The target is a hemerythrin-like domain-containing protein from Lipomyces, possibly a single domain of it.

Target sequence: MALVHNIIIRGWNSMFLQARKLKNADVPDFLNYCQAWYWFVVGHHDSEEAVLFPASRRQRVLRVLWMRMSKTAFHHGLAEMKSYIETGLATPSKYDGDEFVKIFDSFAEAFHSHLTNEPLKLVSLASYNFDMETTRDATTQHALQRYSTTDVLPILWYNLDTKYEGGIWEDFPPLPAPVKWGMVNVMGWWRSNWWCFSSCSSSLVEREELYCLRKEY

Starting minibinder sequence: MDWIEERAKEMLKAMMAGDAEKLIDLQLDFFLRFIKEKLNGDKTGLSEAQKERLKKIIDVMVMYTAETGDEERLDRFLDLKERFEELLGQ

Predicted complex (target, then binder):
Amino acid sequence: MALVHNIIIRGWNSMFLQARKLKNADVPDFLNYCQAWYWFVVGHHDSEEAVLFPASRRQRVLRVLWMRMSKTAFHHGLAEMKSYIETGLATPSKYDGDEFVKIFDSFAEAFHSHLTNEPLKLVSLASYNFDMETTRDATTQHALQRYSTTDVLPILWYNLDTKYEGGIWEDFPPLPAPVKWGMVNVMGWWRSNWWCFSSCSSSLVEREELYCLRKEY
Amino acid sequence: MDWIEERAKEMLKAMMAGDAEKLIDLQLDFFLRFIKEKLNGDKTGLSEAQKERLKKIIDVMVMYTAETGDEERLDRFLDLKERFEELLGQ
């Protein structure tokens, strides 16, 4: 499986499983984590559309049409999620985890089908949008100018499980261990309260328990 | 924060190009500037957890630059370590 797709799926699961379990005081930090995930996904998805747009003709038309229908539901679900996150950040006291979970449920099949049907190659960090300004629409570029790399890129590190697929990602990125440790730990310097909701620790392995699901929460 | 964003973009480009040597250099220079900036700031602006994280980063980078023979960066990290200890009374 593509490394980036698994990061996105772990992030999805971390949000979905915790959405109903939040203490009221944690709602803003949780929703900021969800917003960072949203922008990471948008950057990845837009890059794949620009690079992997197949010219479909007669024999592939049915496959493309089916994928287009799934893609439409995927974009609609993400737009609903973004809108709910923004409303909740503006008025955290109105956050309702049951309503947020309904949004996840409304497009969960389209989300997973879309990620499964994309190419299985390793997707580079170039899928992250800062290097693709010439291929993105103005709305997406405007939104991303509001968020720094330090607000979004930690989604990569704190949902990366290097043990996945028999440990083939154990050496990613190819840096000496002390330098990699420093990079991962400095990326968590900003917005440290956001990253406690992630699926993976700074050791780049999946947490035994998600933060809101711990008995001591 | 503009310099941090520009450095993050440079590091992503080096990672995409597979240029591990450049990525290491960018990261080490980032740590030197980042630590220096945090030590020059208002002392009351660092939490105890942030101070502990800063101490660990400095110690790890001193060890790494010593082990790799990067004498110039080693000296700079040692200067930052001394300044860190003066700031916190350690």

All structures and binding effects here are predicted rather than measured, and may be mistaken.

## Variant 1

With p.Glu5Met and p.Lys13Ala in binder helix 1 and p.Gln50Glu in helix 3, predicted binding suffers severely, and the starting design remains the current lead. The variant has no reliable placement on the target. Glu5 originally touches target Ser148 and hydrogen-bonds to Thr149, which methionine cannot readily do. Gln50 lies against target Trp189, where a negative charge may be unwelcome, while Lys13 has no lasting contact. The individual effects cannot be separated.

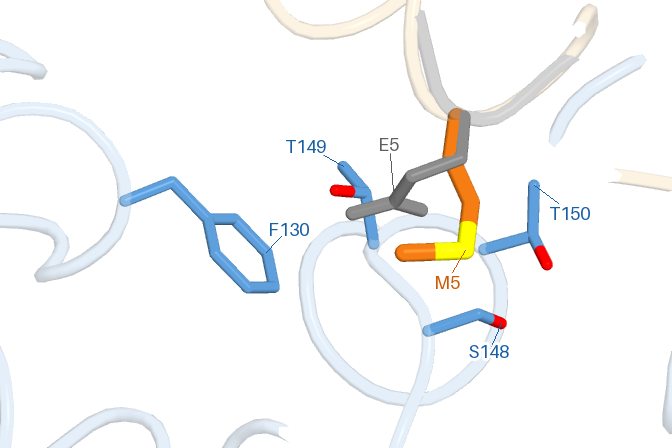
The p.Glu5Met replacement is overlaid on the earlier pose near target Ser148, Thr149 and Thr150, with the old side chain gray, the new one orange and target residues blue. Each close-up shows one of several predicted models, with close polar atoms joined by dashes; only those that persist from model to model count as bonds in the text.

## Variant 2

Against the current lead, p.Ala8Asp in helix 1 with p.Ala20Val and p.Ile24Val in helix 2 likely wins on binding, and becomes the new lead. Asp8 keeps alanine's contact with target Thr149 and adds a hydrogen bond. Val20 rests against target Pro174, which alanine only grazes, and Val24 keeps Pro176 but releases Leu175. The binder shifts, and Glu5 loses its hydrogen bonds to Thr149. Compact hydrophobic side chains plausibly suit this proline-rich loop, although no replacement is tested alone.

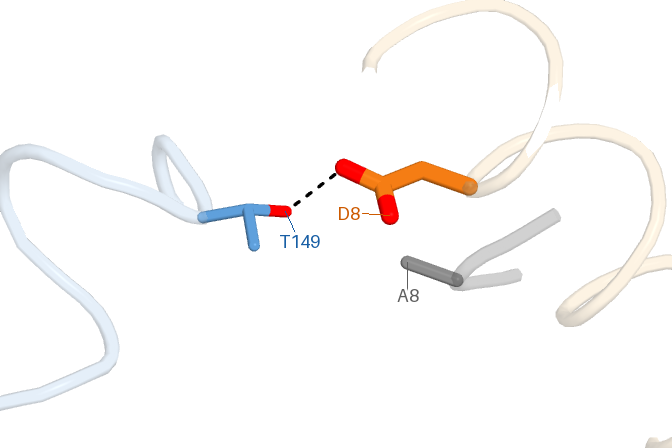
The p.Ala8Asp replacement is shown beside target Thr149.

## Variant 3

According to the prediction, the variant carrying p.Met15Asp in helix 1 and p.Leu54Tyr and p.Tyr64Met in helix 3 binds far worse than the current lead. No dependable complex emerges. In the lead, Met15 meets target Phe172, Leu54 meets Trp189, and Tyr64 covers Pro176, Pro178 and Val179. A charge beside phenylalanine, extra bulk beside tryptophan or the loss of a ring against the prolines could each be responsible.

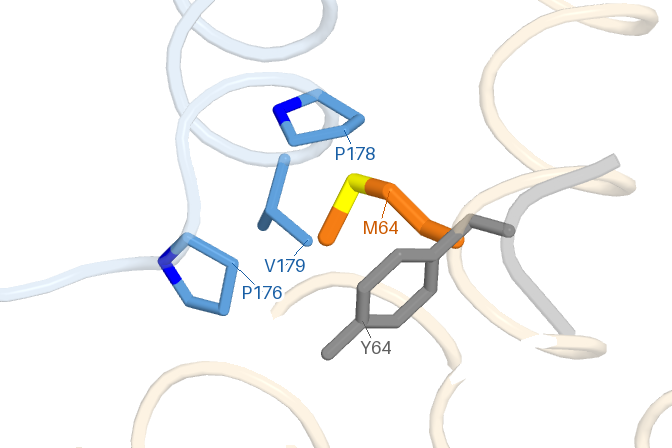
The p.Tyr64Met replacement is overlaid on the earlier pose beside target Pro176, Pro178 and Val179.

## Variant 4

For p.Leu28Asn in helix 2, computed binding falls sharply, and the binder's position becomes uncertain. Leu28 only brushes target Val179, so its contacts hardly explain the result. Asparagine is polar and a poor helix former, and may unsettle the helix or its packing within the binder.

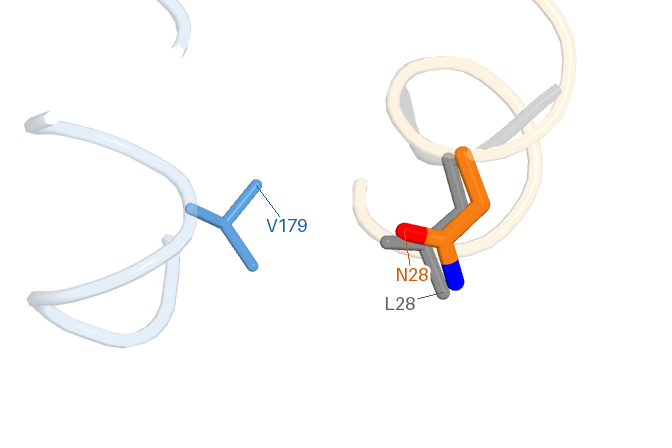
The p.Leu28Asn replacement is overlaid on the earlier pose near target Val179.

## Variant 5

Compared with the current lead, p.Asp8Ala in helix 1 with p.Leu32Glu and p.Lys38Met in helix 2 likely ties on binding, and is not carried forward. Ala8 still touches target Thr149 but cannot form aspartate's hydrogen bond. Glu5 regains its own bonds to that residue, perhaps compensating. Met38 lies against target Trp189 as lysine does, and position 32 stays clear of the interface.

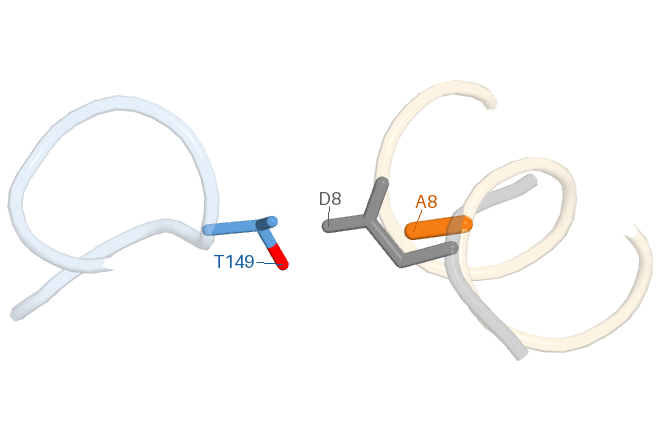
The p.Asp8Ala replacement is shown beside target Thr149, with the old binder overlaid on the new pose.

## Variant 6

The variant with p.Ile4Leu, p.Lys9Arg and p.Met11Leu, all in helix 1, is predicted to bind better than the current lead and replaces it. Position 4 leaves target Trp190 and just reaches Thr149, Arg9 newly skims target Gln145, and position 11 still has no stable contact.

The clearer gains lie elsewhere. Binder Phe34 reaches target Thr150, Lys38 reaches Trp190, and the Gln50 backbone hydrogen-bonds to Trp189, although Met1 and Arg53 lose tryptophan contacts. The three replacements may together help helices 2 and 3 settle against the target.

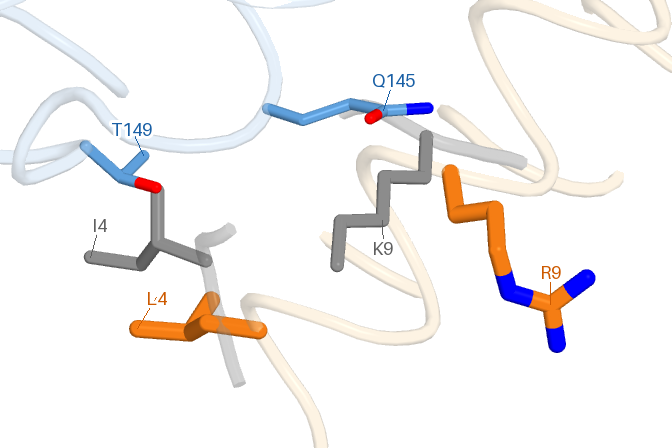
The p.Ile4Leu and p.Lys9Arg replacements are shown near target Gln145 and Thr149, with the old binder overlaid on the new pose.

## Variant 7

With p.Gln50Tyr, p.Arg53Leu and p.Val60Ser in helix 3, modelled binding suffers greatly, leaving no credible docking arrangement. In the lead, Gln50 lies against target Trp189 and hydrogen-bonds to both it and the Trp190 backbone. Arg53 touches target Ser192, and Val60 touches Trp181. Tyrosine may disrupt the bonding geometry, leucine removes a charge near a polar residue, and serine offers tryptophan little hydrophobic surface. Their shares are unresolved.

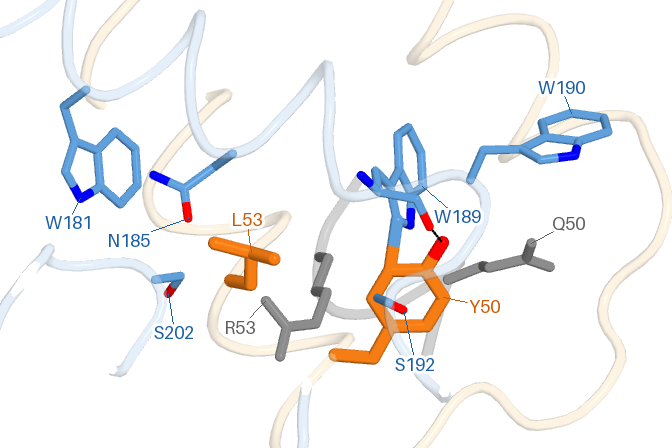
The p.Arg53Leu and p.Gln50Tyr replacements are shown near target Asn185, Trp189, Trp190 and Ser192.

## Variant 8

Against the current lead, p.Leu12Ser in helix 1 with p.Gln27Val and p.Phe34Ala in helix 2 likely loses on binding. Ser12 hydrogen-bonds to the backbone of target Gln145 but gives up Gln141 and Leu144. Position 27 moves from target Val179 and Met183 to Gly182, Val186 and Met187. Ala34 keeps Trp190 but loses phenylalanine's reach to Thr150, Val186 and Trp189.

The binder shifts, drawing Met15, Val20 and Leu23 away from target Phe172 and Pro174. New contacts along helix 1 apparently cannot offset the lost hydrophobic packing.

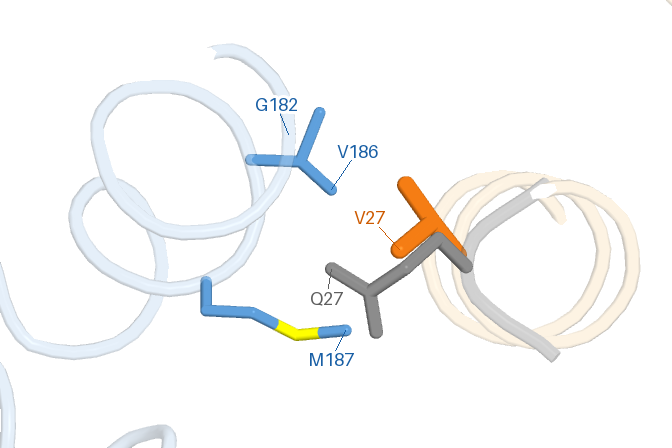
The p.Gln27Val replacement is shown near target Gly182, Val186 and Met187, with the old binder overlaid on the new pose.

## Variant 9

According to the prediction, the p.Ala49Arg variant binds better than the current lead, and it is carried forward. Ala49, in helix 3, scarcely reaches target Ser192. Arginine extends along Ser192 and Cys196 and hydrogen-bonds to Asn193, suggesting that length and a hydrogen-bond donor suit this polar edge. Binder Ile35 also gains contact with target Trp189 as Leu46 recedes from it.

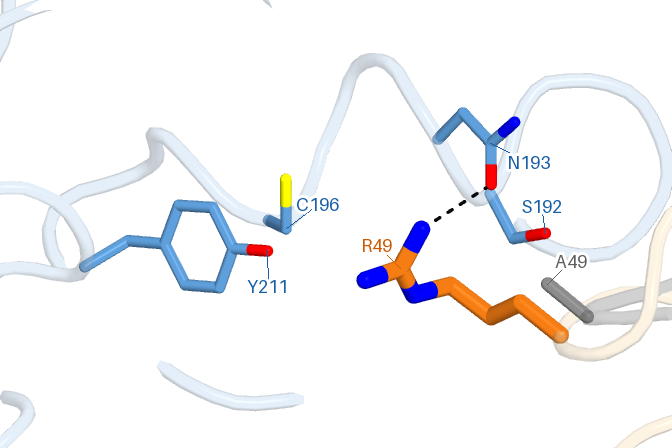
The p.Ala49Arg replacement is shown with target Ser192, Asn193, Cys196 and Tyr211.

## Variant 10

As for p.Thr44Ser, predicted binding is essentially unaffected, and the lead stays. The residue sits in the loop between binder helices 2 and 3, and neither side chain engages the target consistently. The lost methyl group appears dispensable.

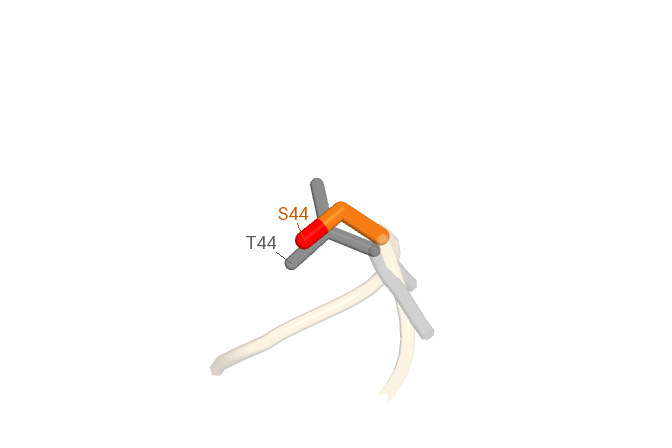
The p.Thr44Ser replacement is shown, with no target residue close enough to draw.

## Variant 11

Relative to the current lead, p.Asp8Asn in helix 1 with p.Arg53Ile and p.Lys56Ala in helix 3 likely loses heavily on binding. Asn8 hydrogen-bonds to target Thr149, which Asp8 now only grazes. Position 53 trades target Ser192 for Trp189, and Ala56 keeps lysine's contact with Trp181.

Binder Leu4, Phe31 and Leu46 gain contacts, but Phe34 loses target Thr150, Ile35 loses Trp189 and Lys38 loses Trp190. This loosening of helix 2 may contribute, as may the removal of two positive charges from helix 3.

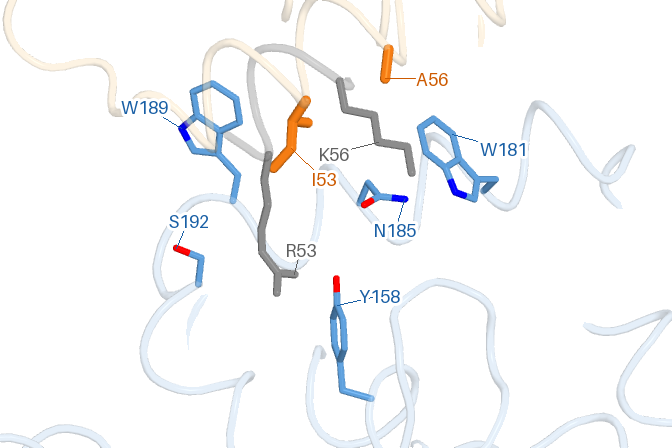
The p.Arg53Ile and p.Lys56Ala replacements are shown near target Trp181, Asn185, Trp189 and Ser192.

## Variant 12

The variant with p.Asp8Asn alone is predicted to bind worse than the current lead. Asn8 again hydrogen-bonds to target Thr149, and binder Met1 and Leu4 move onto Trp190, while Phe34, Ile35 and Lys38 lose the same contacts as in variant 11. An added hydrogen bond thus need not help, perhaps because helix 1 gains its hold at the expense of helix 2.

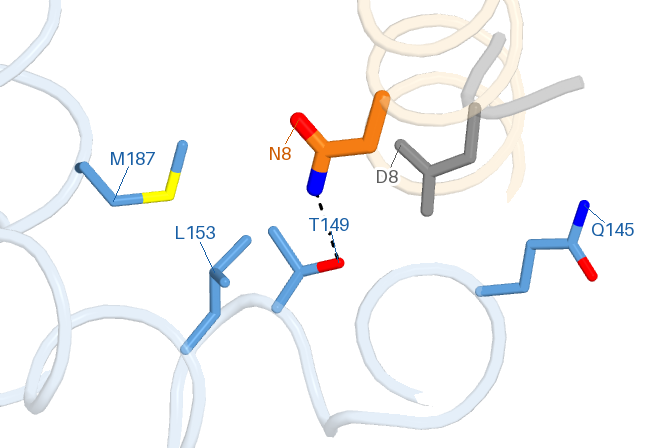
The p.Asp8Asn replacement is shown near target Gln145, Thr149, Leu153 and Met187.

## Variant 13

With p.Asp8Asn and p.Met16Leu in helix 1 and p.Arg53Ile in helix 3, expected binding drops steeply. Asn8 only skims target Thr149, while Leu16 meets Gln141 more fully than methionine does. Ile53 again exchanges target Ser192 for Trp189, and the helix 2 losses recur. The decline exceeds that of p.Asp8Asn alone, which casts suspicion on the recurring p.Arg53Ile without isolating it.

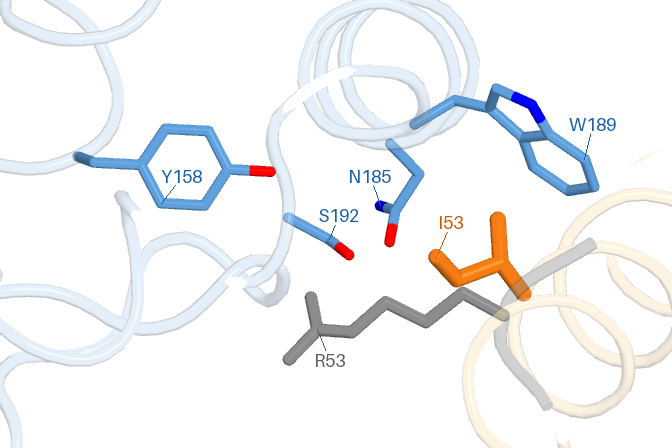
The p.Arg53Ile replacement is shown near target Tyr158, Asn185, Trp189 and Ser192.

## Variant 14

Against the current lead, p.Asp8Asn in helix 1, p.Lys36Ser in helix 2 and p.Val62Ile in helix 3 likely lose on binding by a wide margin. Position 8 remains in marginal contact with target Thr149, and Phe34, Ile35 and Lys38 again lose contacts. Positions 36 and 62 have no persistent target contact before or after, so the interface does not readily explain the larger decline. An effect on the binder's own fold is possible.

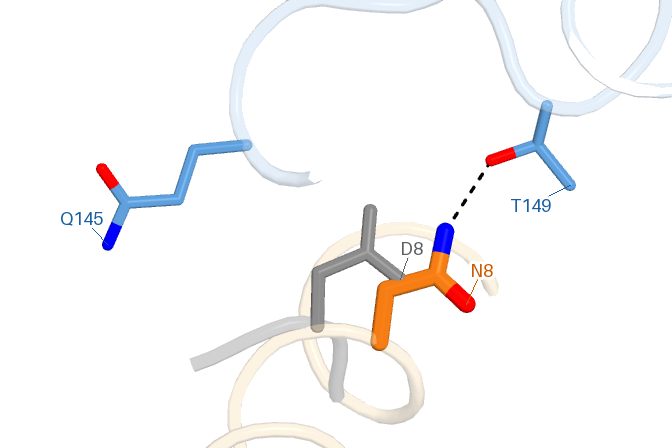
The p.Asp8Asn replacement is shown near target Gln145 and Thr149.

## Variant 15

According to the prediction, the variant with p.Gln27Asn and p.Leu28Met in helix 2 and p.Leu46Ile in the following loop binds worse than the current lead. The shorter Asn27 keeps target Val179 but no longer reaches Met183. Met28 brushes Val179 as leucine does, and Ile46 makes firmer contact with target Trp189. The losses at Phe34, Ile35 and Lys38 appear here too, so they are not specific to Asn8.

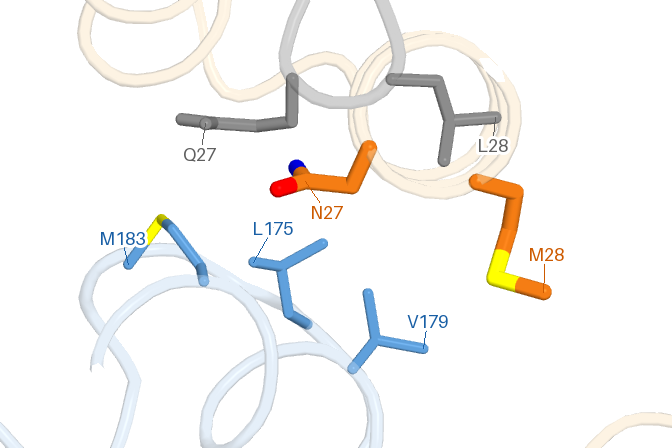
The p.Gln27Asn and p.Leu28Met replacements are shown near target Leu175, Val179 and Met183.

## Final design

Variant 9 is the best design overall, with a confidently modelled interface and far better predicted binding than the start. It carries p.Ile4Leu, p.Ala8Asp, p.Lys9Arg, p.Met11Leu, p.Ala20Val, p.Ile24Val and p.Ala49Arg.

Final sequence: MDWLEERDRELLKAMMAGDVEKLVDLQLDFFLRFIKEKLNGDKTGLSERQKERLKKIIDVMVMYTAETGDEERLDRFLDLKERFEELLGQ

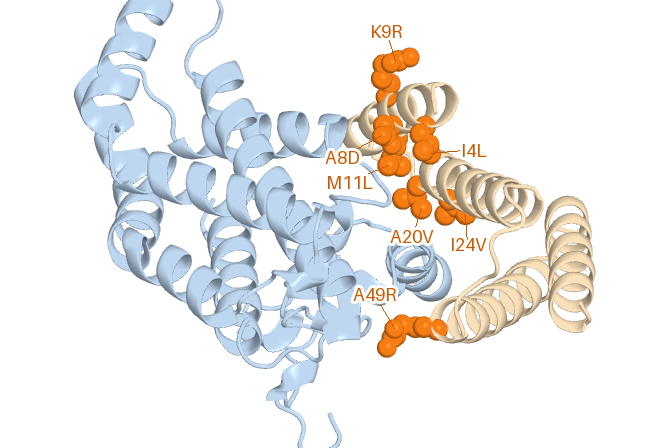
The final complex is shown with the target pale blue, the binder pale orange and side chains that differ from the start as orange spheres.

The predictions favor a broad hydrophobic face with a polar rim. Binder Phe30, Phe31 and Phe34 supply aromatic cover around target Val186, and Phe34, Ile35, Lys38, Leu54 and Ile57 surround Trp189. Binder Met15, Val20, Leu23 and Val24 present nonpolar side chains to the target loop from Phe172 to Pro176, with Tyr64 over Pro178 and Val60 against Trp181. Among polar binder residues, the preference is for Gln27 reaching target Met183, Gln50 bonding at Trp189 and Trp190, and arginines at 49 and 53 beside Ser192.

Single replacements support arginine at binder position 49 and argue against asparagine at 8 or 28. Combined replacements suggest, less firmly, avoiding smaller or charged side chains in the hydrophobic face, aliphatic residues at 53, and new contacts that come at the cost of helix 2 packing on target Trp189 and Trp190.